# Tuning an antibody Fv against a Frankiaceae kinase

The target is a serine/threonine protein kinase from Frankiaceae, possibly a single domain of it.

Target sequence: MAAPAPAPTSAAAPAAKPNPYTATQVCGSGYSQIDRHSLGSAMIYLLYDGSRNCVVTLKSGSGVGVAQAMGAWVQVEGSSTRQSDTGSFQYYAGPVYVTAPGKCVKWGGSHAGSTWTSGWEHCG

Starting Fv, with heavy (H:) and light (L:) chains each numbered sequentially: VH: QVQLVQSGAEVKKPGASVKVSCKASGYNLTDKFMHWVRQAPGQGLEWMGETIIGDGFITYNEKFKGKATMTRDTSTSTAYMELSSLRSEDTAVYYCTIFLDEETDEDYWGQGTLVTVSS VL: DIVMTQTPLSLSVTPGQPASISCRSSQSLVTSSGTNFLEWYLQKPGQSPKLLIYKASNLFSGVPDRFSGSGSGTGFTLKISRVEAEDVGVYYCFQDLREPYTFGGGTKLEIK

Co-folded model of the target and the binder:
């Protein structure tokens, strides 16, 4: 998949506008979703490829294509390896990656003032 | 050795605001969480929230949402916490800390900043 | 929110005698890997908190080995095998498993 996607097309209908990206496209084709958390207008996804965890926050609904504050992040237990991506985005924040063999991760994201962070989980 | 140095004590009237600073010296903290902890006089410790200094990711304890605003300046390795609409119950010592990082064997706290709100 | 309850609220200890402080959490602090996200801090009079024990039982660097931590899940204990004058202060348990992170109410240790 090409990294920078073209801008959304011209006319918007009132029907739900799907995000042109999926979490797997953003994280990479070897990643499978292992968890998610809704922010209402966006979804935070946690994916895994057998080696690395990846976090992405994807917009949903009518905000897709509108630049808004968003964030995604992931942290490994006991490590200085902390990855985050925060800014004004049209479609998604992330991807952010960590390698956590046998260790817990803490993951989260934000969109338009809503923020969520997990506890330490997925410890394997 | 890393030190977290906080701004000096403040005395404020109700309704005012205050901005407390926490500066790291001799250390790159851009990928670490900076936390703020409150201690009212004679009382225990309360976690207020955290930010990642490098990109400004912020999580607030809901109790302090709307009261506290956390910011930072990455070029000076400085975190800030502003308290708005001060009331007497906001009188407390405010600490910054990075908590334990097991890889570097570091657990640093600022010296604390006393904010006194009195009529 | 995870509520952390410490007992006793205070204790007076003769120098050289042992001390024991309990902390209970309203939710389990152990993960599937067996890690407990529970710390112990000491705040000496007029000072910032200082880490003693992390992940329930690991002694932080520079902390005397007369301090030890034990427990898992919802119940934790800090022990001091022989209390010294420098151990005076308020002891806090702290969970960093899940936000908002929370401290116990504190246990004041005094010398008598």
């Amino acid at each position: 998949m090409a990294a920078p996607a073209p801008a959304p097309t011209s006319a918007a209908a009132p029907a739900a506008k799907p995000n042109p990206y999926t979490a797997t496209q953003v994280c990479g084709s070897g990643y499978s979703q292992i968890d998610r958390h809704s922010l209402g207008s966006a979804m935070i996804y946690l994916l895994y490829d057998g080696s690395r965890n990846c976090v992405v926050t994807l917009k949903s609904g009518s905000g897709v294509g509108v630049a808004q504050a968003m964030g995604a992040w992931v942290q490994v237990e006991g490590s200085s390896t902390r990855q985050s991506d925060t800014g004004s985005f049209q479609y998604y924040a992330g991807p952010v990656y960590v390698t956590a063999p046998g260790k817990c991760v803490k993951w989260g994201g934000s969109h338009a003032g809503s923020t969520w962070t997990s506890g330490w989980e997925h410890c394997g | 050795q890393v030190q977290l140095v906080q701004s000096g004590a403040e005395v404020k009237k109700p309704g005012a605001s205050v901005k407390v600073s926490c500066k790291a010296s001799g250390y790159n903290l851009t990928d670490k969480f900076m936390h703020w902890v409150r201690q009212a006089p004679g009382q225990g410790l309360e976690w207020m929230g955290e930010t990642i200094i490098g990109d400004g990711f912020i999580t607030y304890n809901e109790k302090f949402k709307g009261k506290a605003t956390m910011t930072r300046d990455t070029s000076t390795s400085t975190a800030y916490m502003e308290l708005s609409s001060l009331r007497s119950e906001d009188t407390a010592v405010y600490y910054c800390t990075i908590f334990l990082d097991e890889e570097t064997d570091e657990d640093y706290w600022g010296q604390g900043t006393l904010v006194t709100v009195s009529s | 929110d995870i509520v952390m309850t410490q007992t006793p609220l205070s204790l007076s200890v003769t120098p050289g005698q042992p001390a024991s402080i309990s902390c209970r959490s309203s939710q389990s602090l152990v993960t599937s890997s067996g890690t407990n996200f529970l710390e112990w801090y000491l705040q000496k009079p007029g000072q910032s908190p200082k880490l003693l024990i992390y992940k329930a039982s690991n002694l932080f660097s520079g902390v005397p080995d007369r301090f030890s931590g034990s427990g898992s899940g919802t119940g934790f204990t800090l022990k001091i095998s022989r209390v010294e004058a420098e151990d005076v202060g308020v002891y806090y348990c702290f969970q960093d498993l899940r936000e908002p992170y929370t401290f116990g109410g504190g246990t004041k240790l005094e010398i008598k």

All structures and binding outcomes here are computed predictions, not measurements.

## 1. L:T31Y

Suppose L:T31Y were present: would the Fv become a poorer binder? Yes, a far poorer one, by prediction. In CDR-L1, L:T31 rests against target C104 and C123. With tyrosine there, no reliable binding pose emerges, perhaps because the ring is too large for the space.

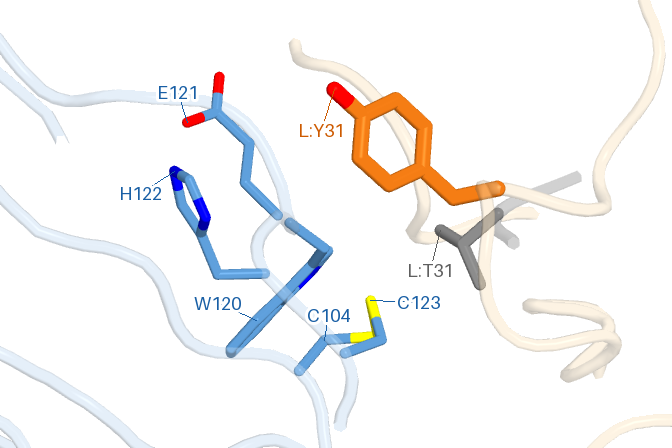
L:T31Y is shown with the old side chain gray, the new one orange, and target C104, W120, E121, H122 and C123 blue. Throughout, dashed lines are the polar contacts of just the one model drawn; only those that persist from model to model count as bonds in the text.

## 2. H:I52V, L:K55L and L:Y101D

Do these swaps compromise binding relative to the parent sequence, the best design so far? Yes, predicted binding suffers. H:I52 has no consistent partner, but L:K55 in CDR-L2 forms a salt bridge with target E77, and L:Y101 in CDR-L3 hydrogen-bonds to target K106. The candidate's pose is uncertain. Leucine cannot supply that salt bridge, though any of the swaps could contribute.

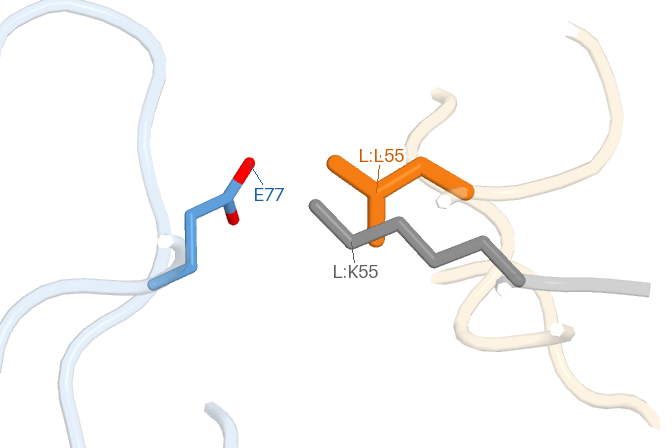
L:K55L appears beside target E77.

## 3. L:S32K

Does L:S32K improve binding, or is it a liability? It is a predicted liability. This CDR-L1 serine only grazes target C123, and the lysine version cannot be placed reliably. So faint a contact does not explain the loss.

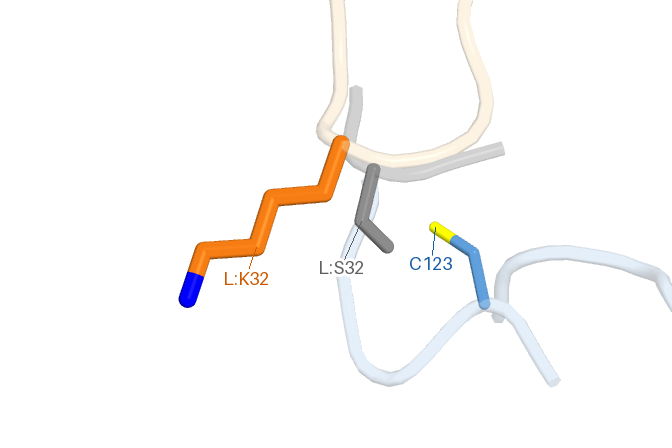
L:S32K is drawn with target C123.

## 4. H:I52F

Is H:I52F a good idea or a bad one? Neither, really: modelled binding holds about steady. Phenylalanine reaches from CDR-H2 to target R82, where isoleucine has no stable contact, and H:D55 gains a hydrogen bond to target T86. Meanwhile, H:F33 leaves target Q75 and L:L97 loses its backbone bond to target W120. The changes seem to cancel, and the swap is not kept.

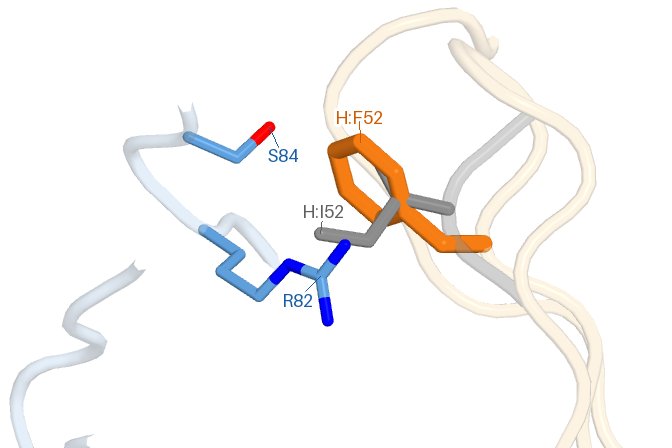
H:I52F is shown near target R82 and S84.

## 5. L:E99Q

Does L:E99Q leave the target bound more firmly? No, less firmly in the prediction. L:E99 in CDR-L3 brushes target K106 and T117, while glutamine leaves the pose unresolved. Losing a negative charge near a lysine might matter, but these marginal contacts do not establish that an acid is needed.

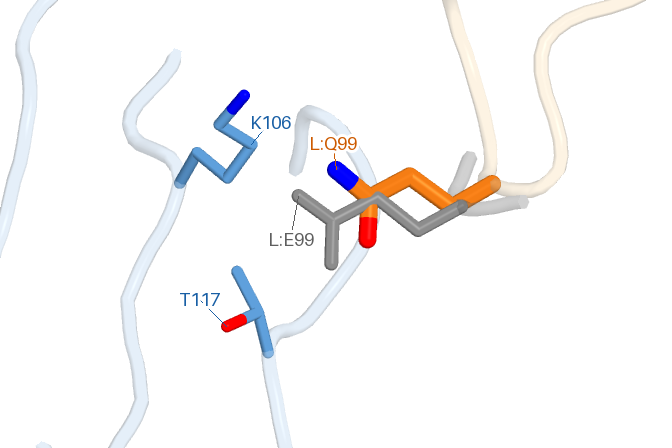
L:E99Q appears with target K106 and T117.

## 6. L:F37M

Suppose the Fv carried L:F37M: would it be a poorer binder? Yes, it is expected to be. The CDR-L1 phenylalanine lies against target E77, C104 and W120. Methionine yields no dependable pose, suggesting that a flexible hydrophobic chain cannot replace the broad, flat ring.

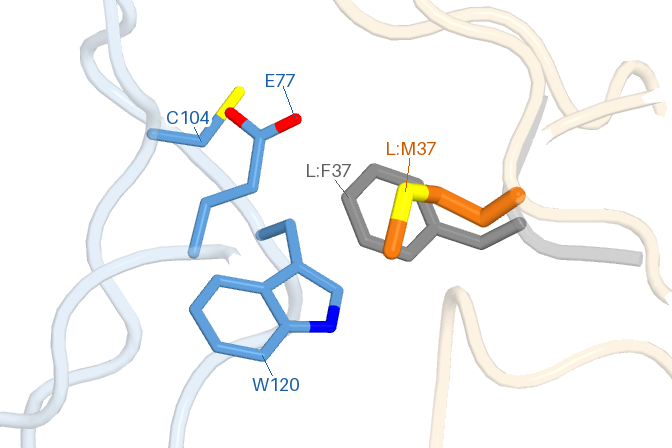
L:F37M is drawn among target E77, C104 and W120.

## 7. H:D55R and L:Y101F

Do H:D55R and L:Y101F compromise binding? Yes, computed binding weakens. In the parent sequence, H:D55 in CDR-H2 hydrogen-bonds to target S84, as L:Y101 does to target K106. The new contacts are uncertain. Arginine reverses a charge and adds length, while phenylalanine lacks tyrosine's hydroxyl, so either could be responsible.

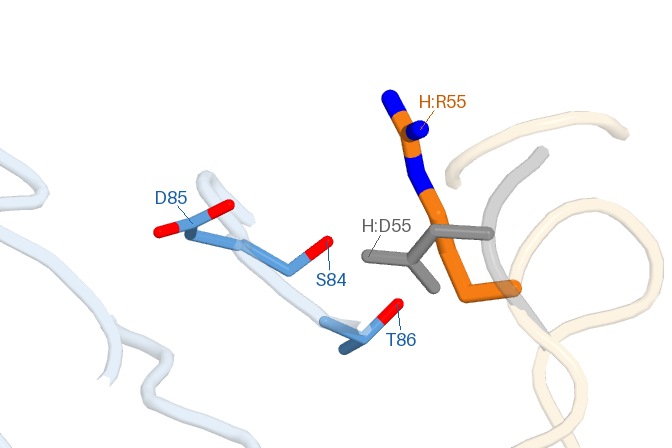
H:D55R is shown with target S84, D85 and T86.

## 8. L:F37H

Is L:F37H an improvement or a liability? A liability, according to the prediction. No trustworthy arrangement replaces phenylalanine's contacts with target E77, C104 and W120. Histidine is flat but smaller and more polar. Together with methionine's result, this suggests that the site prefers both a ring and a hydrophobic surface.

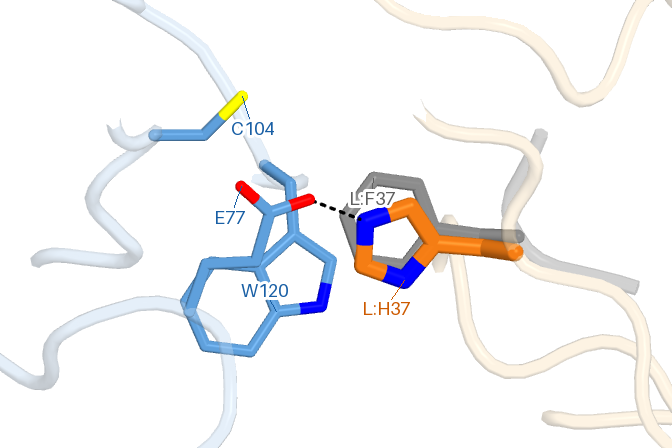
L:F37H appears among target E77, C104 and W120.

## 9. H:D101Q and H:E102R

H:D101Q with H:E102R: good idea or bad? Bad, as predicted binding drops sharply. These CDR-H3 acids sit against a target loop, H:D101 at S80 and H:E102 at G78. The candidate finds no convincing pose. The shift toward positive charge or the extra bulk may disturb the fit, but the swaps cannot be judged separately.

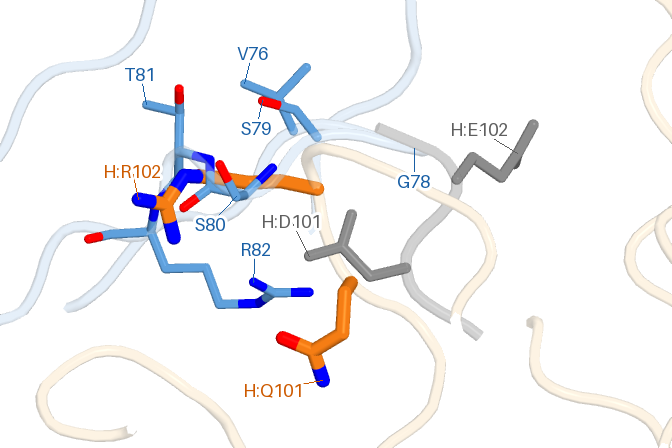
H:D101Q and H:E102R are laid onto the parent sequence's pose beside target V76 and G78 through R82.

## 10. H:D31R, H:E50I and H:I58V

Do these swaps hold the target more firmly than the parent sequence does? No, the modelled grip is weaker. H:D31 in CDR-H1 skims target S80 and R82. In CDR-H2, H:I58 skims target T115 and H:E50 has no lasting contact. With the new pose in doubt, these contacts leave the decline unexplained. The starting Fv remains the parent sequence.

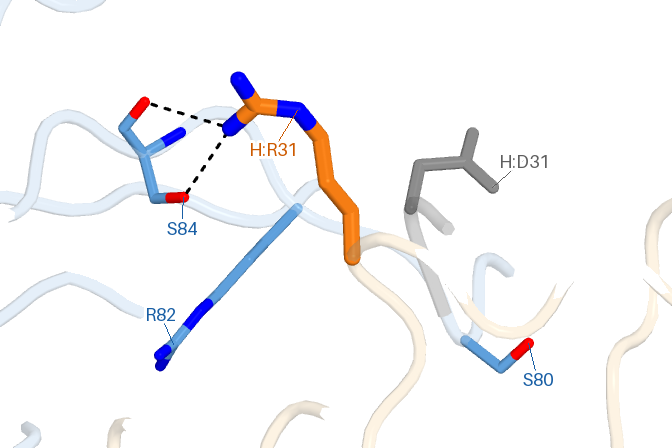
H:D31R is drawn with target S80, R82 and S84.

## 11. H:F33V

Suppose H:F33V were present: would the Fv become a poorer binder? No, it is predicted to be a far better one. In CDR-H1, phenylalanine leans on target Q75 and R82. Valine keeps the R82 contact, and its backbone hydrogen-bonds to that of target S80. H:E50 also gains a salt bridge with target R82, although H:F57 parts from target T115.

The smaller side chain plausibly lets the target loop settle closer, where backbone groups and opposite charges can pair. This candidate becomes the parent sequence.

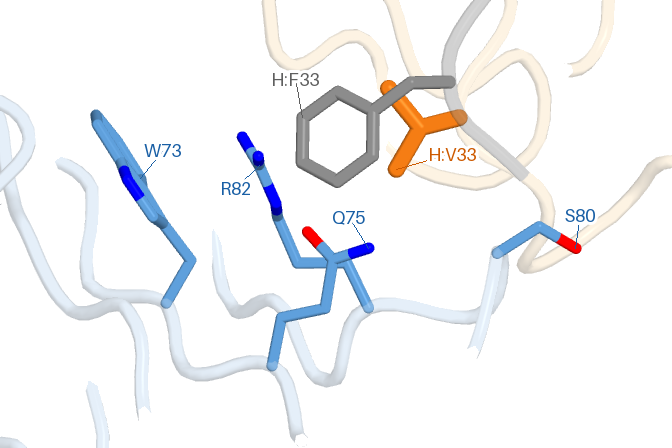
H:F33V appears with target W73, Q75, S80 and R82.

## 12. H:I52W

Does H:I52W compromise binding relative to the new parent sequence? Yes, severely, in the prediction. H:I52 now nestles against target R82, and tryptophan leaves no credible pose. Phenylalanine is tolerated in the starting Fv, so the still larger ring, a closer fit after H:F33V, or both may cause crowding.

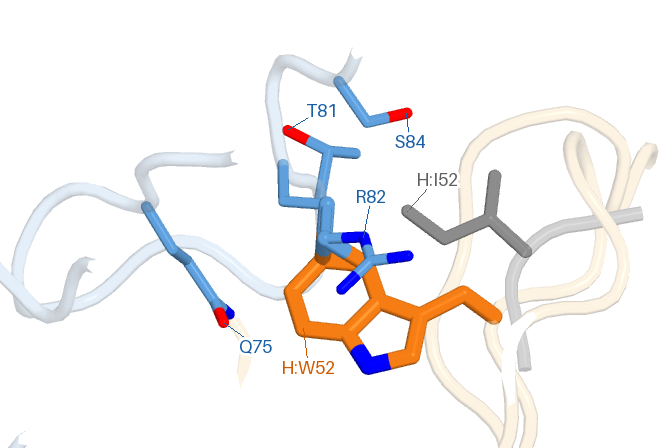
H:I52W is shown near target Q75, T81, R82 and S84.

## 13. H:D55T, L:T31V and L:E99L

Do these swaps improve binding, or are they a liability? They improve predicted binding. H:T55 preserves the hydrogen bond to target S84 and adds packing against S84 and T86, as suits a side chain with both a hydroxyl and a methyl. Nearby, H:I52 gains contact with target W73 and S84, and H:F57 with target S110.

The light chain gives up some contact. L:T31 touches target C104, W120 and C123, whereas the similarly sized valine retains only C123. L:L99 merely grazes target T117, on which glutamate rests, and L:L97 loses its backbone bond to target W120. The heavy-chain gains may outweigh these losses, but no swap earns individual credit. All three carry forward.

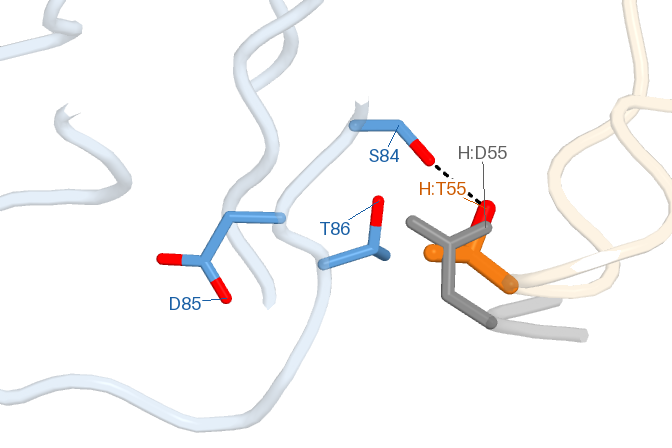
H:D55T is drawn beside target S84, D85 and T86.

## 14. H:I53G, L:S33N and L:L97D

Is this trio a good idea or a bad one? A bad one: computed binding falls steeply. Neither H:I53 nor its replacement holds a target contact. L:N33 settles against target C123, which serine only brushes. L:D97 exchanges leucine's packing on target W120 for backbone-mediated hydrogen bonds with K106 and W120.

Elsewhere, L:V31 reaches target W120, H:K32 trades packing for a hydrogen bond at target T81, and H:T55 lets go of target S84. New hydrogen bonds may not repay the lost hydrophobic cover, and glycine may loosen CDR-H2. None of these swaps is kept.

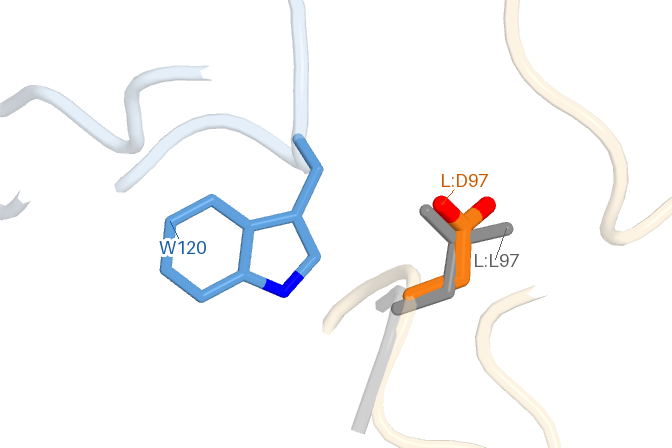
L:L97D appears beside target W120.

## 15. H:Y27P and H:D101E

Do H:Y27P and H:D101E leave the target bound more firmly? Yes, more firmly, as modelled. In CDR-H1, proline gives up tyrosine's faint touch on target S80. By now H:D101 lies against target S79 and S80, hydrogen-bonding to the side chain and backbone of S80. Glutamate keeps those bonds and the S79 packing, and adds a hydrogen bond to S79, perhaps through its longer reach.

H:T55 gains a backbone hydrogen bond with target T86, and H:F57 meets target R82. In exchange, H:I52 loses its packing on target W73 and S84, as does H:T55 on S84. The swaps share the credit, and both are kept.

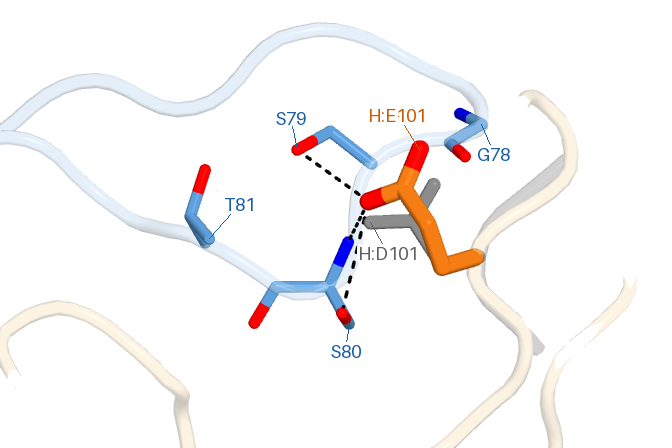
H:D101E is shown along target G78, S79, S80 and T81.

## What this target wants

The best design combines H:Y27P, H:F33V, H:D55T, H:D101E, L:T31V and L:E99L. Its interface is confidently modelled, and its predicted binding is far better than that of the starting Fv.

Final sequence: VH: QVQLVQSGAEVKKPGASVKVSCKASGPNLTDKVMHWVRQAPGQGLEWMGETIIGTGFITYNEKFKGKATMTRDTSTSTAYMELSSLRSEDTAVYYCTIFLEEETDEDYWGQGTLVTVSS VL: DIVMTQTPLSLSVTPGQPASISCRSSQSLVVSSGTNFLEWYLQKPGQSPKLLIYKASNLFSGVPDRFSGSGSGTGFTLKISRVEAEDVGVYYCFQDLRLPYTFGGGTKLEIK

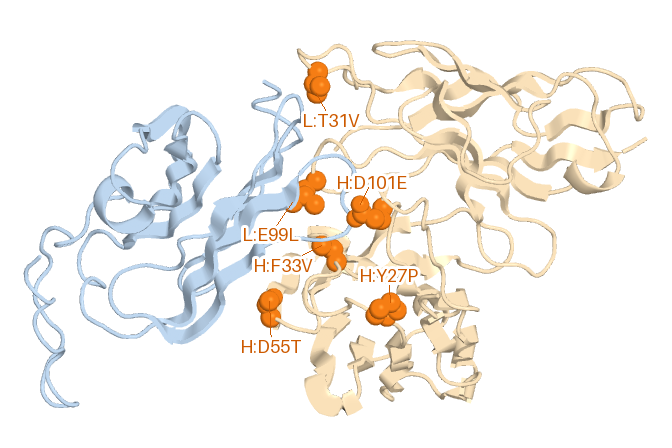
The final complex shows the target in pale blue and the binder in pale orange, with side chains changed from the start as orange spheres.

The predictions favor a close heavy-chain fit along the target loop from G78 to R82. The clearest lesson is compact valine at H:33, which comes with a backbone bond to target S80 and a salt bridge from H:E50 to target R82. H:D31, H:K32 and the acids H:E101 and H:E102 line the same loop. Alongside, small polar H:T55 bonds to target S84 and T86, while hydrophobic H:I52 and H:F57 cover target R82.

On the light chain, they favor a small residue at L:31 by target C123, and phenylalanine at L:37 against target E77, C104 and W120. Evidence from combined swaps also supports keeping positive L:K55 for target E77, hydrophobic L:L97 for target W120, and the hydroxyl of L:Y101 for target K106.

They disfavor tyrosine at L:31, lysine at L:32, glutamine at L:99, tryptophan at H:52, and replacing the CDR-H3 acid pair with glutamine and arginine.